Biochemist: The target is an Asl1-like glycosyl hydrolase catalytic domain-containing protein from the Pseudomonas syringae group.

Target sequence: MARCLLHSVPGHEPGRDPRIDYLAFHWYDYGLSGMLDRLSKYGKPFWVTEFANWHALDDGMQIDSVEKQKQQMADMVATLEQRADVFRYAWFTGRMNPDPHFSSLLNNEGQLTELGQYYLSLPHSE

Starting minibinder: RAFRTGDVLRNALGRRFVVYYDPDASLDDENLVYTIERGKMAAPVSERALLSRDPNGRLLLERIPV

Here is the predicted structure of the unmutated complex.
């Protein structure tokens, strides 16, 4: 099943033009940069409302350890940060149980996991 | 409630995050939820996560005056 949703999302600020259209979508695999390139033809900024890598195919590229997910997170954040057409991004997710792809930022006690601490350490620009 | 919308937190690398309380996601007083933001990044976090400590016992995120 495709996990990519394309929506125009109106943006609002008080006392201003009421509409900014964004392409909002989710991404849960390799190939984020290529997908963003293909979607750039629509001429709208991106709001990546959920992302992680949940690749589960038995092809040697499965995300089955926290070390693999940390590398994917770093790569995807770098892609999102360097592109001028990305407005906002949010990792998915806080707590997930079971967590077969090691993508939870929070543990069962509600504290930051190793991945969660790593996320906050990445060079998110101001 | 430990944090208010507009609080600024700083990690050990000097990076700053703005905190927003999320009343719709905070189901009760024991399970408070916030969003932290820095530039393009947003992350939903629990109050417990914001109070996490490193192995030396220091808060991972320290509130700074605005």
């Amino acid at each position: 099943m495709a996990r990519c949703l394309l929506h125009s999302v109106p943006g609002h600020e008080p006392g201003r033009d009421p509409r900014i259209d964004y392409l909002a979508f989710h991404w849960y695999d390799y190939g984020l940069s290529g997908m963003l390139d293909r979607l750039s033809k629509y001429g709208k900024p991106f709001w990546v409302t959920e992302f992680a890598n949940w690749h589960a195919l038995d092809d040697g590229m499965q995300i089955d350890s926290v070390e693999k997910q940390k590398q994917q997170m770093a790569d995807m954040v770098a892609t999102l940060e360097q592109r001028a057409d990305v407005f906002r991004y949010a990792w998915f997710t806080g707590r997930m149980n079971p967590d077969p792809h090691f993508s939870s930022l929070l543990n069962n006690e509600g504290q930051l996991t190793e991945l969660g601490q790593y996320y906050l350490s990445l060079p998110h620009s101001e | 409630r430990a944090f208010r919308t507009g609080d600024v937190l700083r990690n050990a690398l000097g990076r700053r995050f703005v905190v927003y309380y999320d009343p719709d996601a905070s189901l009760d007083d024991e399970n408070l939820v916030y969003t932290i933001e820095r530039g393009k990044m947003a992350a939903p976090v629990s109050e417990r996560a914001l109070l996490s400590r490193d192995p030396n016992g220091r808060l991972l995120l320290e509130r700074i005056p605005v």

Every structure and binding effect here is a computed prediction, not a measurement.

What does E37D+K40E do as a first step?

Structural biologist: The predicted effect is negative. Originally, binder Glu37 forms a salt bridge with target Arg88, while binder Lys40 hydrogen-bonds to the target backbone at Leu80, Glu81, Arg83 and Val86. The variant has no reliable placement. Glutamate probably suits those carbonyls poorly, but the substitutions come together, so neither can be singled out. The starting sequence remains the working design.

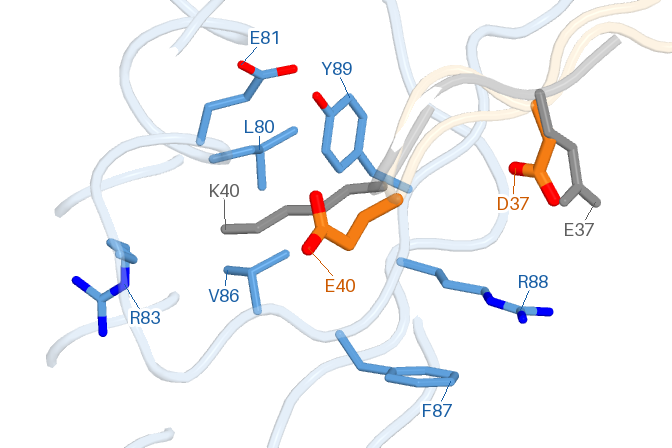
E37D+K40E near target Glu81, Val86 and Arg88, with old side chains gray, new ones orange and target residues blue. The close-ups each come from a single predicted structure, whose polar contacts are dashed; the text follows the consensus of the predictions, so the two can differ.

Biochemist: How about A42M+L61Q?

Structural biologist: That pair also has a negative predicted effect. Binder Met42 keeps alanine's contacts with target Arg88 and Tyr89 and adds target Ala90, but binder Gln61 gives up leucine's packing against target Leu120. The binder shifts, and its Asn11, Leu13 and Arg15 lose contacts around target Leu120 and Ser121.

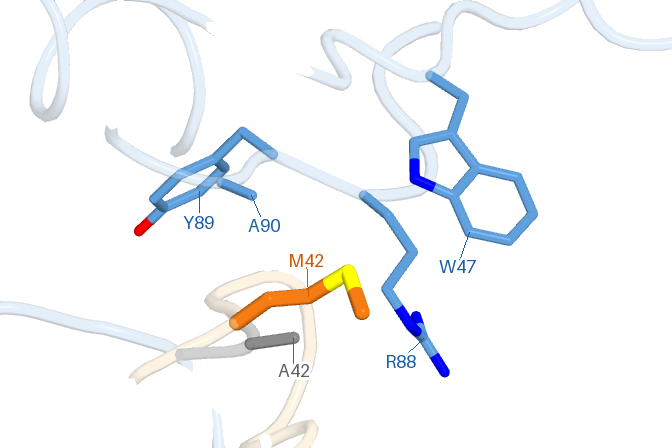
A42M beside target Trp47, Arg88, Tyr89 and Ala90.

Biochemist: What happens with A2P?

Structural biologist: The predicted effect is positive, and A2P enters the working design. Neither alanine nor proline makes lasting target contact from this binder loop, though binder Ile36 now rests against target Leu120. Proline may restrain the chain, but the contacts offer no direct explanation.

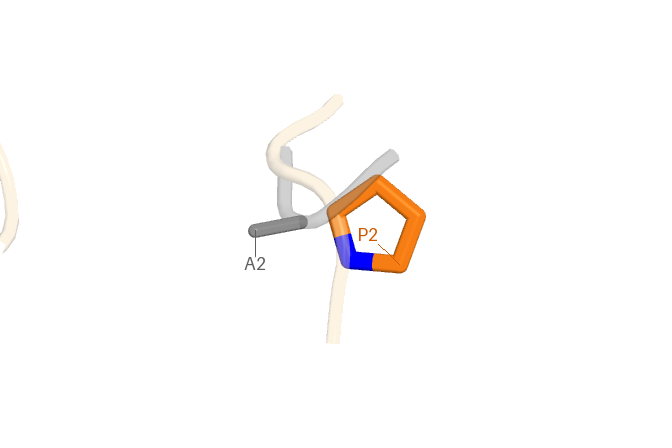
A2P, with no target residue close enough to draw.

Biochemist: And K40E alone?

Structural biologist: Its predicted effect is strongly negative. The binder's Lys40 sits in a loop, donating hydrogen bonds to the target backbone and lying against target Val86, Phe87 and Tyr89. With glutamate, no dependable complex emerges. I infer that carbonyl oxygens which welcome an ammonium group repel a carboxylate.

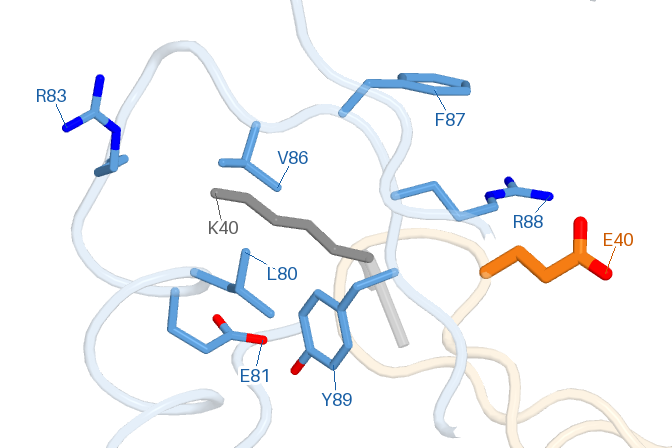
K40E overlaid on the earlier pose, near target Leu80, Arg83, Val86 and Tyr89.

Biochemist: What does K40A give?

Structural biologist: A negative predicted effect. Binder Ala40 only grazes target Glu81 and Tyr89, and the binder moves, its Leu13 trading target Ser121 for Pro123 and His124. A methyl group lacks lysine's reach and hydrogen-bond donors, which suggests that lysine helps fix the binder's position.

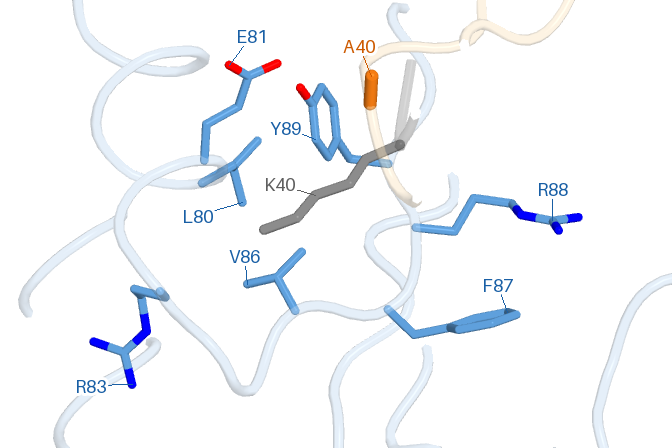
K40A among target Glu81, Val86, Phe87 and Tyr89.

Biochemist: How does R38G fare?

Structural biologist: The prediction is negative. In the binder's third strand, Arg38 hydrogen-bonds to the backbone of target His124 and lies against that residue and target Glu126. Glycine keeps none of this, and the bridge from binder Glu37 to target Arg88 also goes. Lost contacts or a looser strand could be responsible.

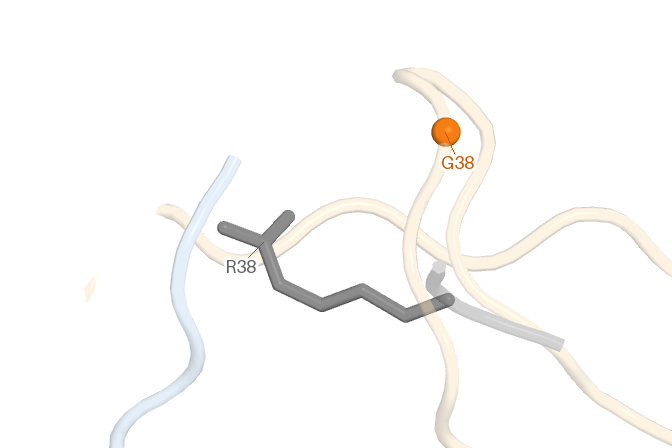
R38G with the old binder overlaid on the new pose and no target residue near enough to draw.

Biochemist: Take K40N+A49D next.

Structural biologist: The predicted effect is strongly negative. Beforehand, binder Lys40 engages the backbone around target Val86, and binder Ala49 shares a backbone hydrogen bond with target Gly110. Afterward, the binder cannot be placed with confidence. Separate patches change together, so their shares are unclear.

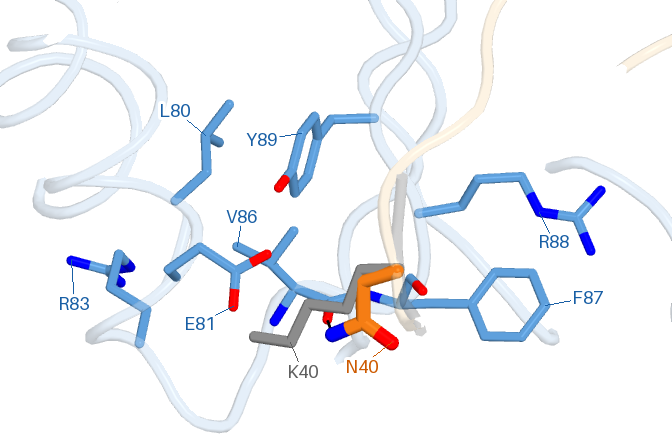
K40N near target Leu80, Arg83, Val86 and Tyr89.

Biochemist: What comes of R15L+R38A?

Structural biologist: The predicted effect is roughly neutral, and the pair is not kept. Binder Leu15 packs against target Ser121, replacing arginine's hydrogen bonds to the target backbone. Binder Ala38 only brushes target His124 and Ser125, but binder Gly39 gains a backbone hydrogen bond with that serine, which may offset the losses.

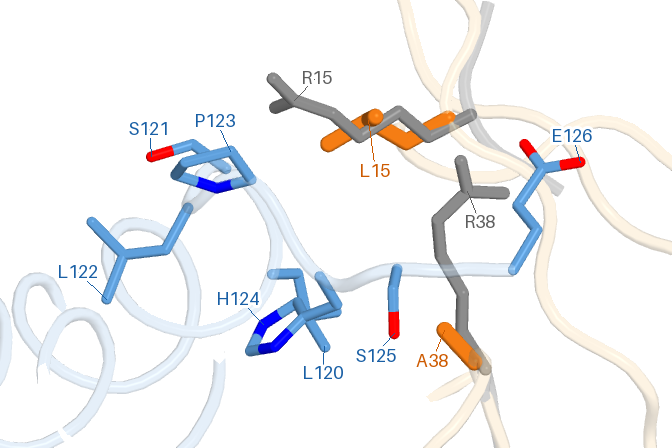
R15L+R38A along target Leu120 through Glu126.

Biochemist: And A49D by itself?

Structural biologist: Strongly negative, by prediction. In the binder's helix, Asp49 gains a salt bridge with target Arg95 and contact with target Leu106, but alanine's backbone bond to target Gly110 disappears. Binder Ser52 leaves target Leu112, and binder Arg48 approaches the similarly charged target Arg95. The new bridge apparently cannot make up for a disturbed helix interface.

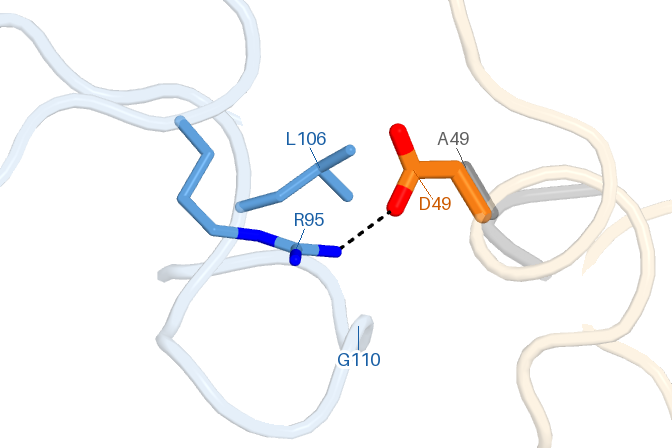
A49D near target Arg95, Leu106 and Gly110, with the old binder overlaid on the new pose.

Biochemist: What about E37A+M41Y?

Structural biologist: This step has a large negative predicted effect. Binder Ala37 loses the salt bridge to target Arg88. Binder Tyr41, in the fourth strand, keeps methionine's target partners Tyr89, Tyr119 and His124 and adds a hydrogen bond to the Tyr119 backbone, while binder Ile36 leaves target Leu120. The rigid ring may fit less well, but these contacts do not establish the cause.

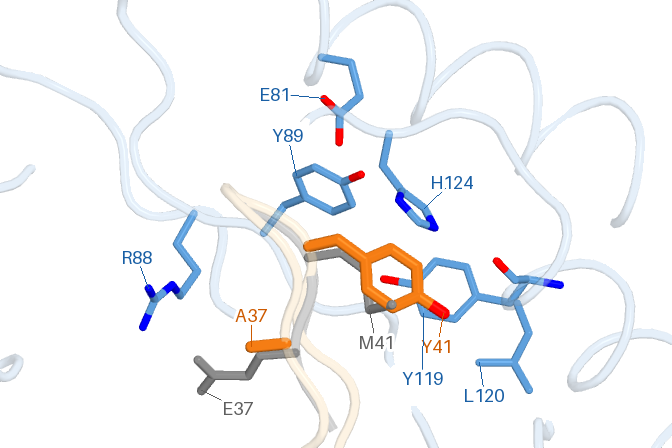
E37A+M41Y with target Arg88, Tyr89, Tyr119 and His124.

Biochemist: How does E37D do alone?

Structural biologist: It is about neutral in the prediction, so the working design keeps Glu37. The shorter aspartate loses the bridge to target Arg88 and merely skims target Glu126. Meanwhile, binder Arg15 and Phe17 replace binder Arg38 against target His124. That salt bridge seems dispensable here.

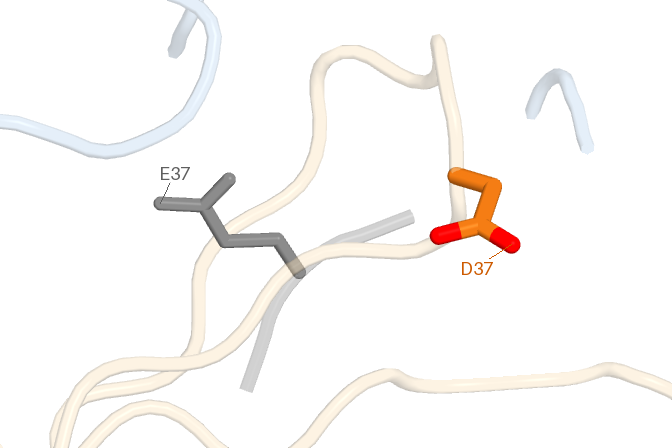
E37D with the old binder overlaid on the new pose and no target residue within drawing distance.

Biochemist: What does S52A do?

Structural biologist: The predicted effect is negative. Binder Ser52, in the loop after the helix, touches target Leu112 and hydrogen-bonds to its backbone. Alanine retains only a faint contact. The missing hydroxyl plausibly explains the cost in this design.

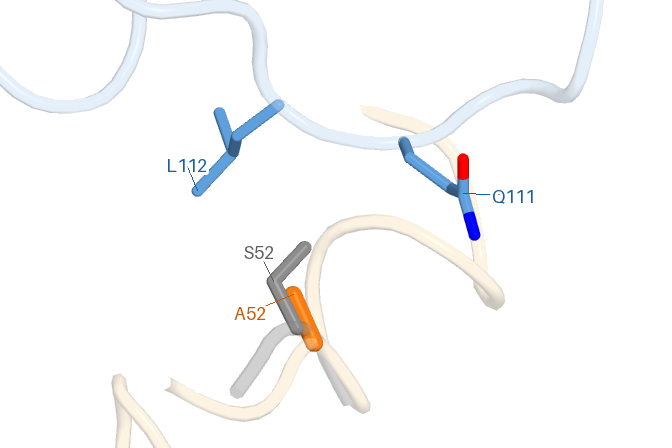
S52A beside target Gln111 and Leu112.

Biochemist: And I36R+A49K?

Structural biologist: The prediction is strongly negative. Binder Ile36 normally meets target Leu120, and binder Ala49 bonds to the backbone of target Gly110, but the variant yields no trustworthy arrangement. Long, charged side chains may suit neither a hydrophobic contact nor a close backbone approach, though either substitution could dominate.

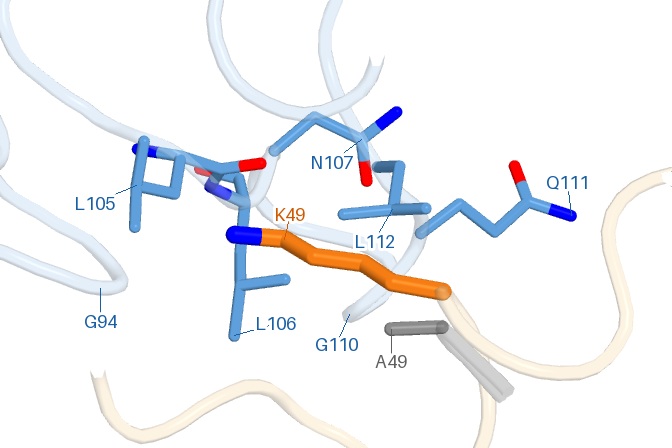
A49K overlaid on the earlier pose, near target Leu106, Gly110 and Leu112.

Biochemist: Where does N11Y+D29E lead?

Structural biologist: To a strongly negative predicted effect. Asn11, in the binder's first strand, hydrogen-bonds to the backbone of target Leu120, while binder Asp29 hardly reaches target Arg95. The variant's placement is too uncertain to read new contacts. Tyrosine might be too bulky for asparagine's role, but its effect is not isolated.

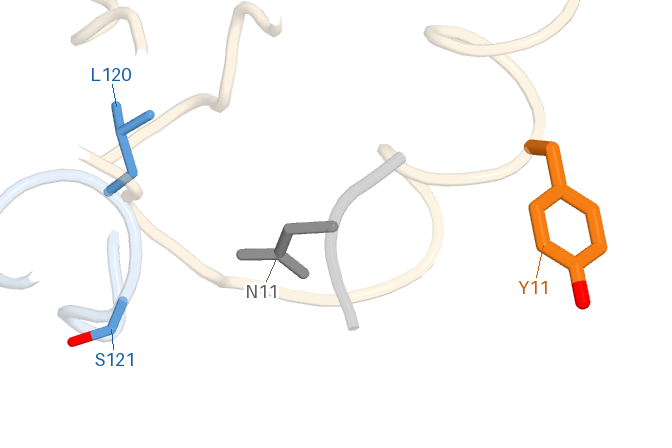
N11Y overlaid on the earlier pose, beside target Leu120 and Ser121.

Biochemist: What about L32D+R48T?

Structural biologist: The predicted effect is positive, and both join A2P in the working design. Binder Leu32 only grazes target Leu106, whereas aspartate in that loop forms a salt bridge with target Arg95. Binder Thr48 drops arginine's hydrogen bond to the target Glu109 backbone and lies against target Gly110 and Gln111. Both substitutions may improve the charge match near Arg95. Binder Ser52 loses its contacts with target Leu112, so those are apparently not always needed.

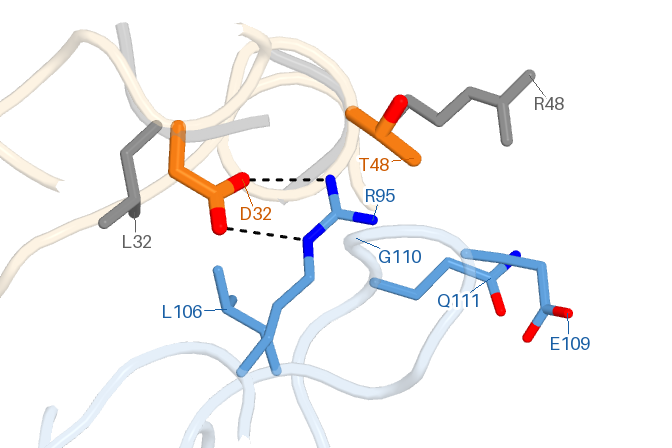
L32D+R48T with target Arg95, Leu106, Glu109, Gly110 and Gln111.

Biochemist: How does E37Q+K40Q compare?

Structural biologist: Its predicted effect is negative. Binder position 37 has only marginal contact with target Arg88 before and after. Binder Gln40 preserves packing with target Phe87 and Tyr89 and the backbone pairing with the latter, but loses lysine's hydrogen bonds to target Leu80, Arg83 and Val86. That loss is a plausible cause, consistent with the earlier single substitutions.

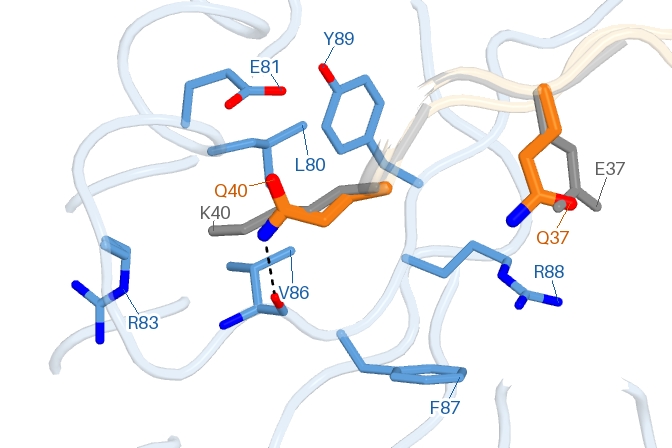
E37Q+K40Q near target Val86, Phe87, Arg88 and Tyr89.

Biochemist: And R38G+K40R?

Structural biologist: Together they have a positive predicted effect, and both are kept. Binder Gly38 gives up arginine's hydrogen bond to target His124 and salt bridge with target Glu126. Binder Arg40 keeps lysine's bonds to the target backbone at Arg83 and Val86, exchanges Leu80 for Glu81, and adds a salt bridge with that glutamate. Binder Arg15 and Phe17 now cover target His124. Since R38G alone is unfavorable in an earlier design, Arg40 may supply the gain, but K40R never appears alone.

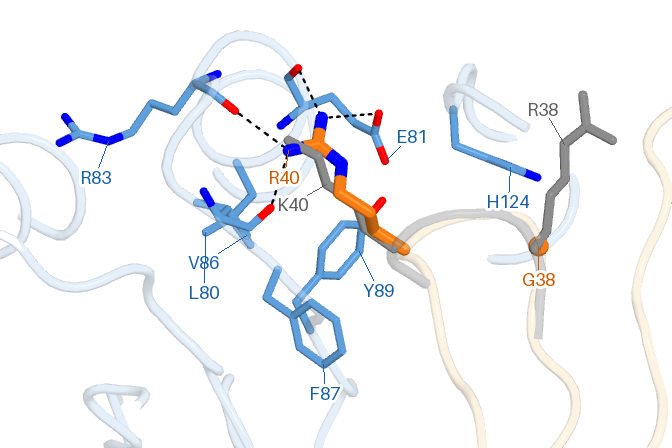
R38G+K40R with target Glu81, Arg83, Val86, Tyr89 and His124.

Biochemist: What happens with L60S+L61A?

Structural biologist: The predicted effect is strongly negative, so the leucines stay. Binder Leu60 rests against target Gln117, and binder Leu61 lightly touches target Leu120. With smaller residues in this loop, no convincing bound arrangement appears. Such modest contacts hardly explain so large a change, and the leucines may also support the binder's own fold.

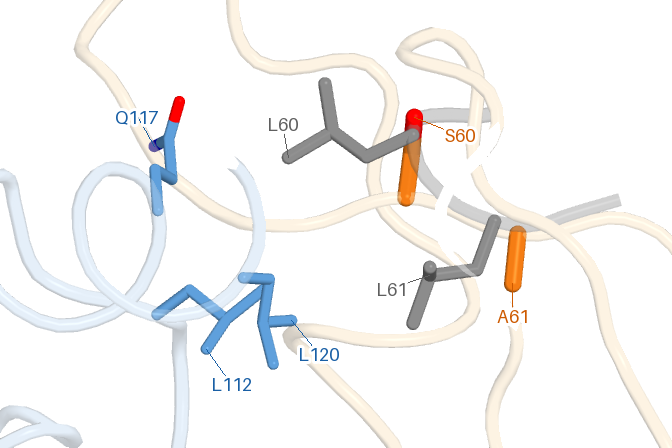
L60S+L61A overlaid on the earlier pose, near target Leu112, Gln117 and Leu120.

Biochemist: Which design comes out best overall?

Structural biologist: The one carrying A2P+L32D+R38G+K40R+R48T. Its predicted effect relative to the start is strongly positive, and its interface is modeled with confidence.

Final sequence: RPFRTGDVLRNALGRRFVVYYDPDASLDDENDVYTIEGGRMAAPVSETALLSRDPNGRLLLERIPV

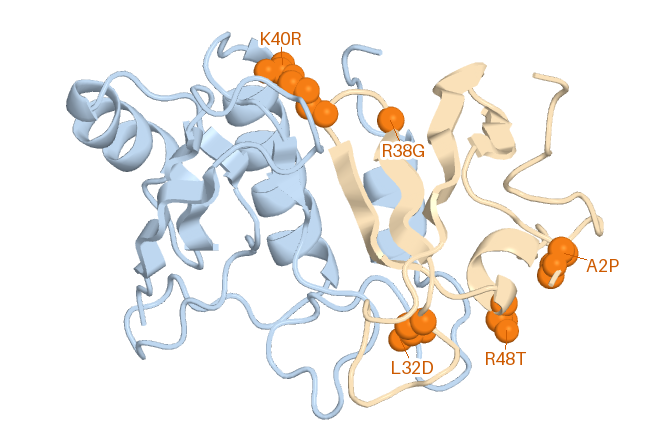
The whole final complex, with the target pale blue, the binder pale orange and side chains that differ from the start as orange spheres.

Biochemist: So what does this target want from a binder?

Structural biologist: The predictions favor a long, positively charged hydrogen-bond donor at binder position 40, facing the backbone carbonyls around target Glu81, Arg83 and Val86. Lysine serves, and the best design has arginine. Next to it, binder Met41 packs among target Tyr89, Tyr119 and His124, while the small binder Ala42 pairs with the Tyr89 backbone.

They also favor a small residue at binder position 49, close to target Gly110, and acidic binder residues Asp29 and Asp32 facing target Arg95, with neutral threonine at binder position 48. Around target Leu120 and Ser121, the binder supplies hydrophobic packing through Leu13, Phe17 and Ile36, and hydrogen bonds to the backbone through Asn11 and Arg15.

On the binder, the predictions argue against glutamate or alanine at 40, aspartate at 49, and glycine at 38 or alanine at 52 on their own. Paired substitutions suggest, less directly, keeping Asn11, Ile36, Met41, Leu60 and Leu61. A new salt bridge appears to help predicted binding only when the main backbone contacts survive alongside it.